User: A lone tryptophan sits among helices at the site on this target, an HPt domain-containing protein from Bacteroidota. The binder is a nanobody.

Target: MYLFRRNIDHTYLDEVYGGERDIITMMMGVFLSDSVPSWESVATSLANNDYVTAGQVVHRIKPSFTMIGLQDFHEPVQALEHALKHGAAKSVVQDLHKLIDEELALIIPQIEAYLSEES

Starting nanobody: EVQLVESGGGVVQPGGSLRLSCAASGFNLKYRSLYWYRQAAGIERELIASITTGGSINYVDSVKGRFTISRDNSENTMYLQMNSLRAEDTGLYYCAAGFRLGGLGGRILLDYWGQGTLVTVSS

Modelled complex:
């Protein structure tokens, strides 16, 4: 069971980046411009039964979630990576992918809202 | 094979209505802010309507109250309902998808553009 608070951990971000909003903004911008399209490619790889490519992409983008304060994604993304690497049942992979995908779609509006604020 | 495809353009009399569609393939609109631009002859392409990932909608004054932007993420499609059309609405209409960065006067990062659909308003 994975729990999502469905918020960006701004306290964590302030602590890790020393209150440097420009750095946080850059990291969130990169997440939207790189990690989101990469995540979309995982669905394509899964549709083609290419678990190797899917696992490599998941591995590469895994740290980007915690880098922008989305700590609740760490465990399910890591579980998906392990399932792909170890050839878990297709239903397990599909369920993890669907969970992460649905939660990502809910959090992206908060990321865009943060980037749209002036400070 | 990533693309946005506009449809629904045509010839209409002043006061008439048209509904434009913008269908996405190869990527999910649910992750993007969506935009309609138009380009009249001899004028730069202008943003006329937008809807963010969170559902916030903005229009330029010249279309406010007459045009309605909407999205249907289940069909991976965006729409522009255009009512009370005027001669000055004539032009090529483009859809685009991306993100708004940097606040109200900030940059829009556009990942994808459509090819355009022609709207002609003539008496």

How do they meet?

Model: With both chains numbered sequentially, binder Tyr31 in CDR1 lies against target Val36, Glu40, Leu104, Ala105 and Ile108. Binder Lys30 and Arg32 form salt bridges with target Asp101 and Glu40, while CDR2 and CDR3 follow the helix bearing target Glu112. All structures and outcomes here are a model's predictions, untested by experiment.

User: With that as the baseline, what do T53E and G102A do?

Model: Together they are predicted to diminish binding greatly. In the baseline, binder Thr53 in CDR2 touches target Ile108 and Pro109 and hydrogen-bonds to Glu112, while binder Gly102 in CDR3 bonds to the backbone of target Leu115. The mutant has no reliable placement. Repulsion between the new glutamate and Glu112 is plausible, but neither change is isolated.

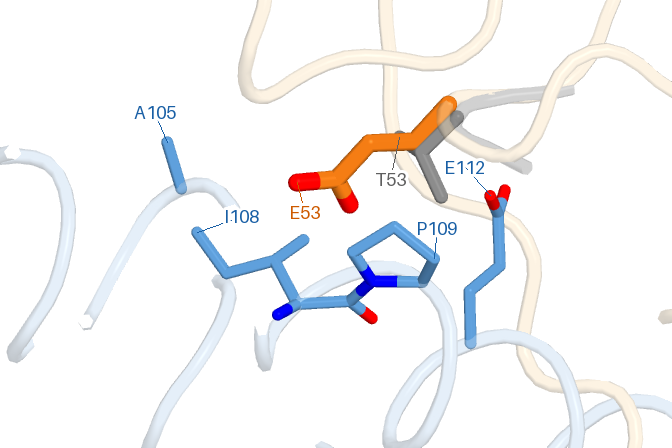
T53E laid onto the baseline pose near target Ile108, Pro109 and Glu112, with the old side chain gray, the new one orange and target residues blue. Each close-up shows one of several predicted models, with close polar atoms joined by dashes; the discussion ignores those that don't recur across predictions.

User: What about G103L with G105E?

Model: Computed binding holds about level, so neither is kept. In CDR3, position 103 trades a backbone hydrogen bond with target Ser116 for leucine packing against target Glu118. Position 105 makes no lasting contact either way.

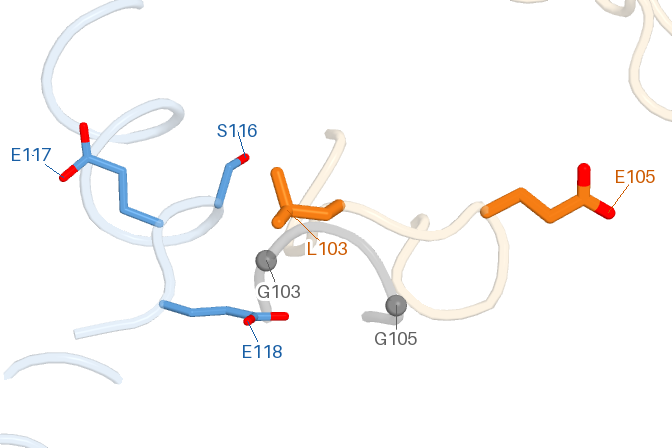
G103L and G105E with target Ser116, Glu117 and Glu118.

User: And N28I with S33R?

Model: This mutant is far less likely to bind, by the model, and its position is uncertain. Binder Asn28 normally makes a backbone hydrogen bond to target Glu40, and binder Ser33 bonds to target Glu112. Arginine may be too bulky despite its complementary charge, though either CDR1 change could be responsible.

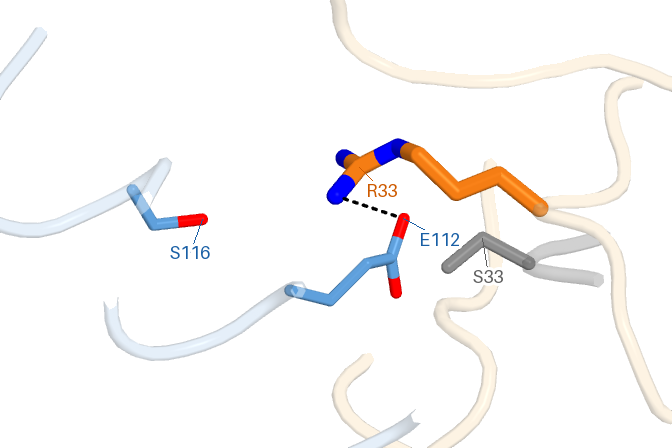
S33R with target Glu112 and Ser116.

User: How does T53Y fare alone?

Model: It underperforms badly in silico. No dependable pose replaces the one where threonine fits against target Ile108, Pro109 and Glu112. Tyrosine keeps a hydroxyl, but probably holds it too far out, on a ring too large for the space.

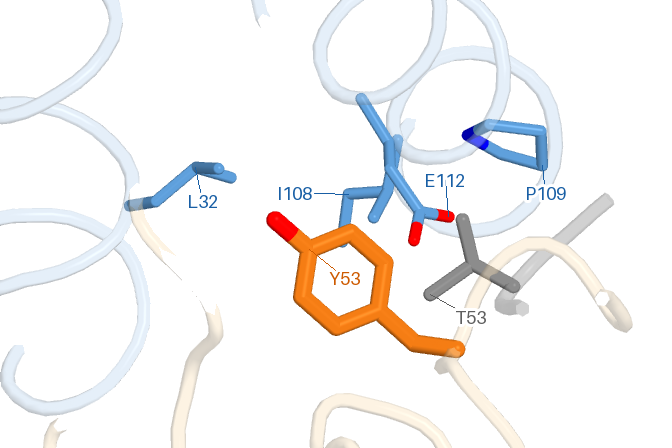
T53Y with target Leu32, Ile108, Pro109 and Glu112.

User: What does G102R do?

Model: Predicted binding is essentially unchanged, and the baseline stays. Arginine rests against target Ser116, but two backbone hydrogen bonds go: binder position 102 to target Leu115, and binder Gly103 to target Ser116. Gain and loss may cancel.

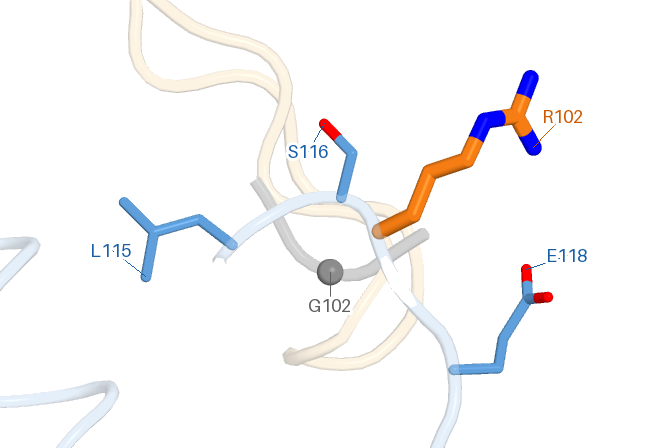
G102R with target Leu115, Ser116 and Glu118.

User: And F27L with R100Q?

Model: The pair roughly ties the baseline in silico and is not kept. Binder position 27 in CDR1 only grazes target Glu40 with either residue. In CDR3, Gln100 retains the backbone hydrogen bonds to target Glu112 and Ser116 and adds packing against Glu112. Binder Tyr31 also gains contact with the target's tryptophan, Trp39.

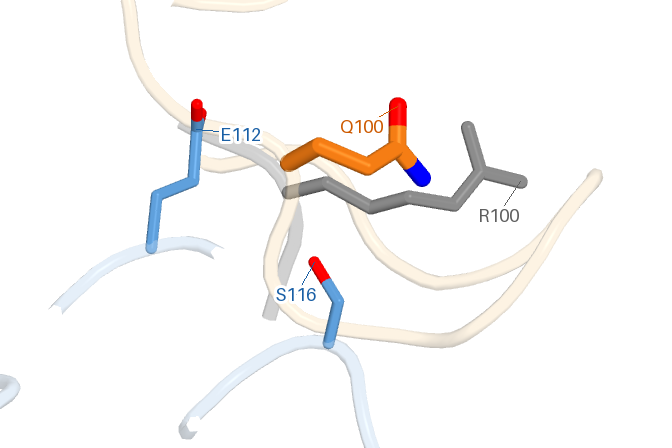
R100Q, from the double mutant, with target Glu112 and Ser116.

User: What about R100Q by itself?

Model: Again computed binding hardly moves, so Arg100 stays. Glutamine makes the same contacts as in the pair, and binder Tyr31 adds a bond to the backbone of target Asp101. Position 100 bonds through its main chain, which may explain why its charge seems dispensable.

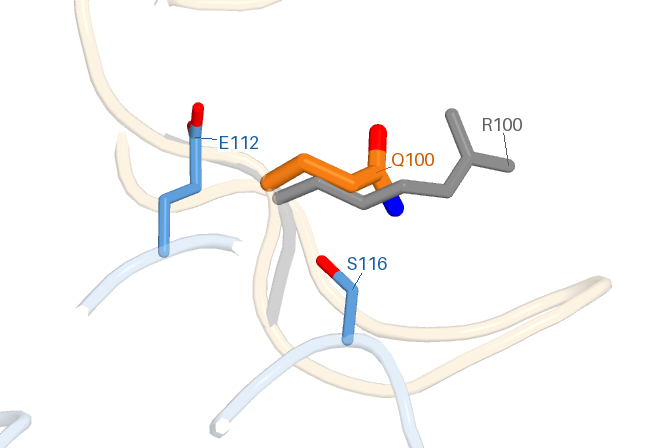
R100Q alone, with target Glu112 and Ser116.

User: How do N28Y and G102E fare?

Model: They make a much poorer predicted binder. The model cannot place it reliably, leaving the fate of the backbone bonds to target Glu40 and Leu115 unknown. An added acid might be unwelcome near this helix's glutamates, but the two effects cannot be separated.

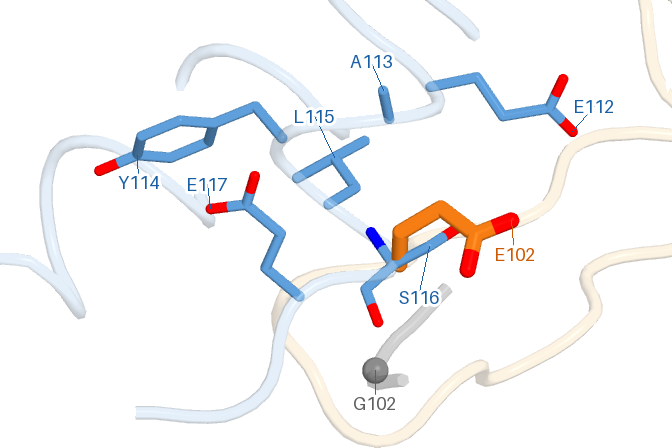
G102E laid onto the baseline pose near target Glu112, Leu115, Ser116 and Glu117.

User: What happens with L101V?

Model: It is predicted to boost binding and becomes the baseline. Both leucine and valine at this CDR3 position touch target Leu115, and binder Tyr31 gains a bond to the backbone of target Asp101. The shorter side chain may seat the loop better, though the contacts do not clearly explain the gain.

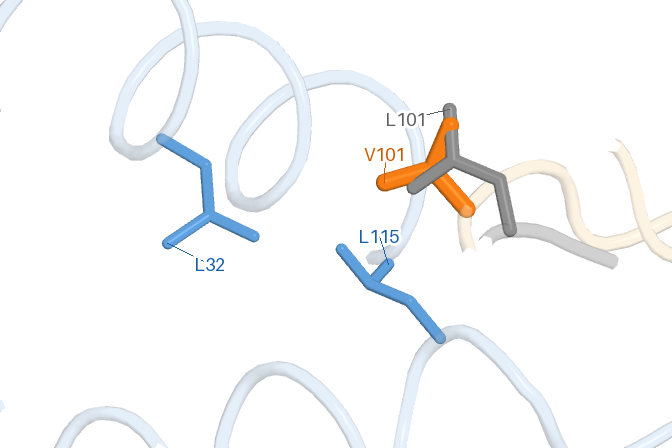
L101V with target Leu32 and Leu115.

User: And N28F on that baseline?

Model: Computed binding goes up, so this change is carried forward too. Phenylalanine preserves the backbone bond to target Glu40 and adds packing against Glu40 and Ala43, while binder Tyr31 gains a hydrogen bond to target Trp39. The ring probably covers helix surface that asparagine leaves exposed.

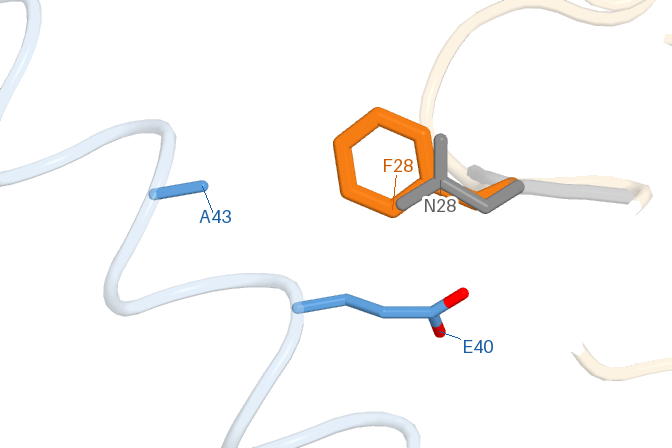
N28F with target Glu40 and Ala43.

User: What does F99N do?

Model: The mutant is less likely to bind, by the model. In CDR3, asparagine still touches target Leu32 and adds a hydrogen bond to target Glu112. However, binder Arg100 loses its backbone bonds to Glu112 and Ser116, now just leaning on Ser116, and binder Tyr31 loses its bond to Trp39. The ring may help position the loop.

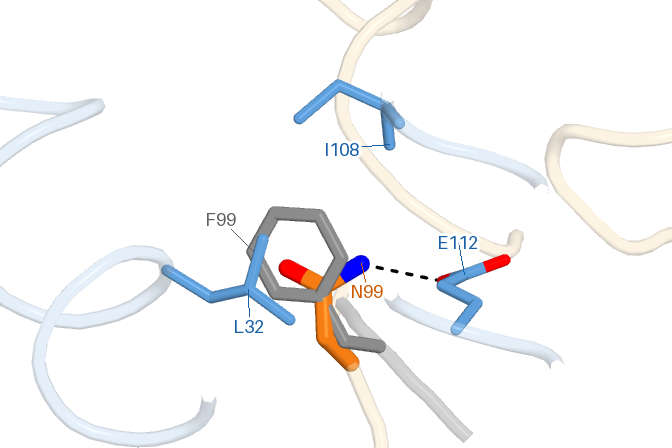
F99N with target Leu32, Ile108 and Glu112.

User: How about R107E?

Model: Computed binding goes down sharply, and the nanobody sits differently. Neither residue at this CDR3 position holds a steady target contact, so direct contacts offer no explanation. Reversing the charge might reshape the loop or disfavor approach to an acidic site.

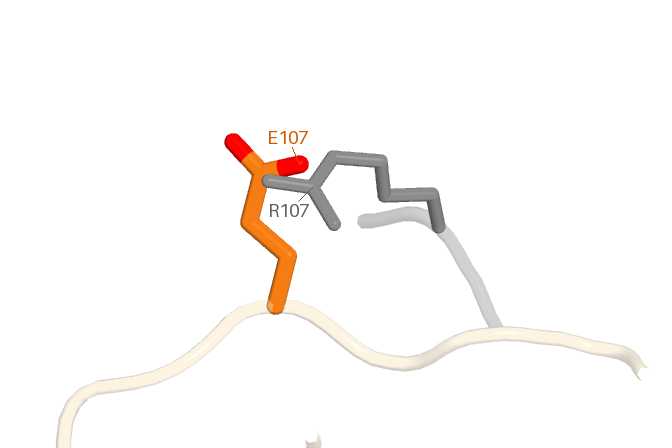
R107E, with the baseline binder laid onto the mutant's pose.

User: And G54M?

Model: It underperforms in silico. Binder Gly54 in CDR2 only brushes target Pro109, whereas methionine packs against Pro109 and Ala113. Meanwhile binder Thr53 loses contact with target Ile108, and binder Tyr31 and Arg100 lose bonds to target Trp39 and Ser116, respectively. The added bulk seems to nudge other residues out of place.

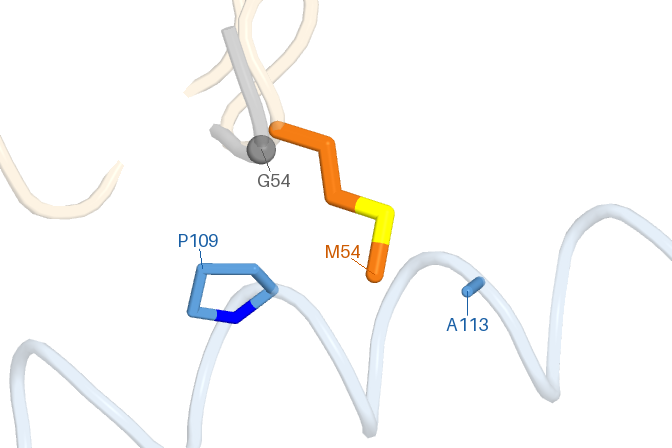
G54M with target Pro109 and Ala113.

User: What happens with F28L?

Model: The result is a poorer predicted binder, so Phe28 stays. Leucine keeps the backbone bond to target Glu40 but gives up the packing against Glu40 and Ala43, and binder Tyr31 loses its bond to Trp39. Hydrophobic character alone appears insufficient here.

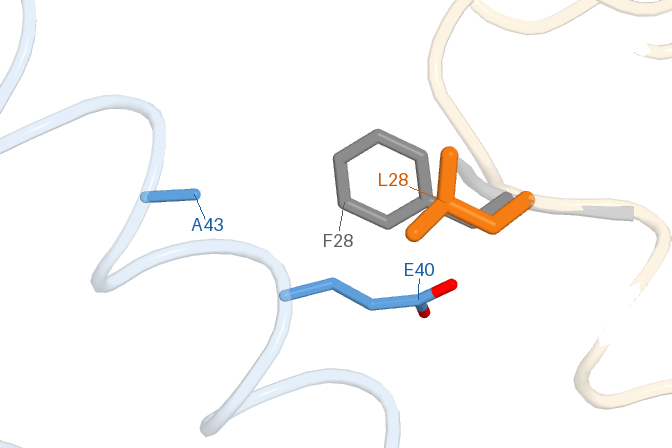
F28L with target Glu40 and Ala43.

User: How do T53R and L110F fare?

Model: They are predicted to diminish binding severely, leaving no trustworthy pose. In the baseline, binder Leu110 in CDR3 touches the target's Ser33, and binder Thr53 bonds to target Glu112. Either change could matter, but acidic, aromatic and basic replacements of Thr53 all accompany large losses, suggesting a size limit.

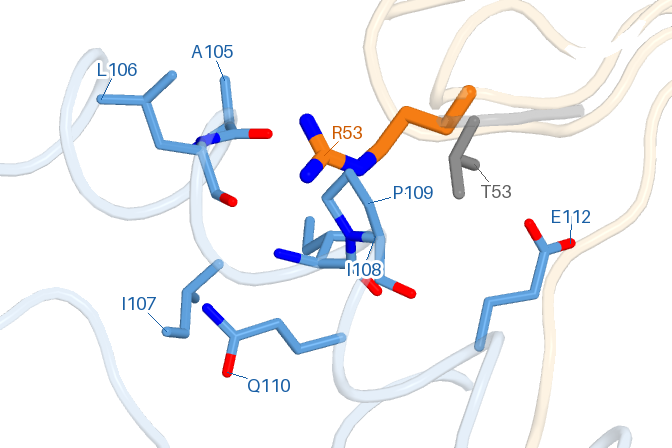
T53R laid onto the baseline pose near target Ile108, Pro109 and Glu112.

User: And Y31F with G102R?

Model: This mutant far outperforms the baseline in silico and replaces it. Binder Phe31 loses tyrosine's hydrogen bonds to target Trp39 and Asp101 but keeps all its packing. Binder Arg102 retains the backbone bond to target Leu115 and adds contact with Ser116. Binder Gly103 now bonds to Leu115 too, and binder Phe99 reaches target Ile108 and Glu112. In exchange, binder Arg100 loses its backbone bonds and Thr53 its packing against Glu112.

A mostly nonpolar pocket may prefer a ring without a hydroxyl. Still, Y31F never appears alone, and G102R is neutral on an earlier baseline, so the credit belongs to the pair.

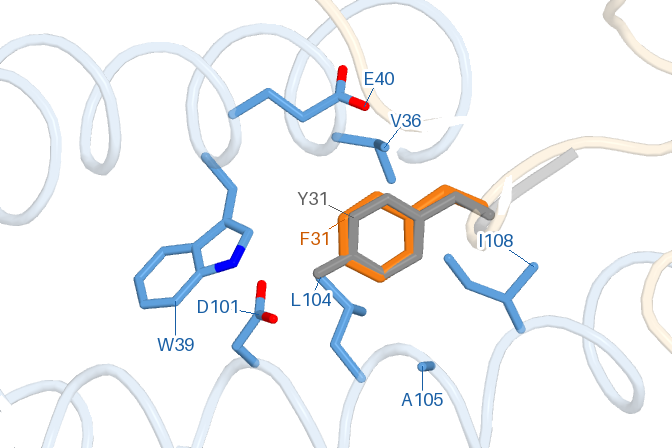
Y31F with target Val36, Trp39, Glu40, Asp101, Leu104, Ala105 and Ile108.

User: Which design is best overall?

Model: The one carrying N28F, Y31F, L101V and G102R, a far better predicted binder than the start, with a confidently modelled interface.

Final nanobody: EVQLVESGGGVVQPGGSLRLSCAASGFFLKFRSLYWYRQAAGIERELIASITTGGSINYVDSVKGRFTISRDNSENTMYLQMNSLRAEDTGLYYCAAGFRVRGLGGRILLDYWGQGTLVTVSS

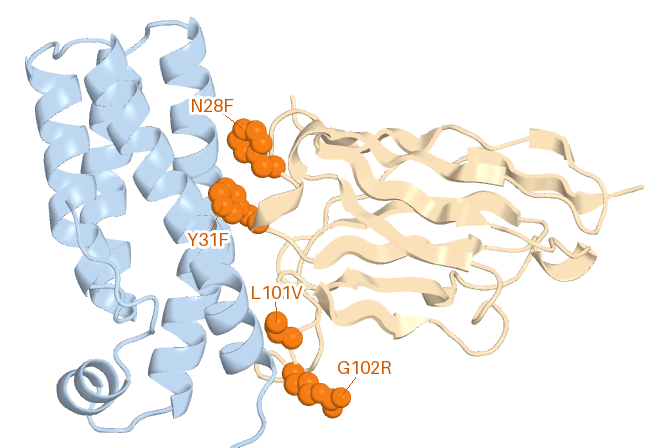
The final complex, with the target pale blue, the binder pale orange and side chains that differ from the start as orange spheres.

User: What does this target want from a binder?

Model: The predictions favor aromatic rings against its helices: binder Phe31 in the pocket around target Trp39, Phe28 over target Glu40 and Ala43, and Phe99 against target Leu32 and Ile108. Polar partners meet the target's acids, with binder Lys30 and Arg32, neither varied, pairing with Asp101 and Glu40, and the small hydroxyl residues Ser33 and Thr53 bonding to Glu112. Near target Leu115, they favor compact Val101 and backbone hydrogen bonds from CDR3, with Arg102 favored alongside Phe31.

On the binder, they disfavor larger residues at 53 and 54, leucine in place of Phe28, asparagine at 99 and charge reversal at 107. A new contact seems to be worth little if it unsettles those already there.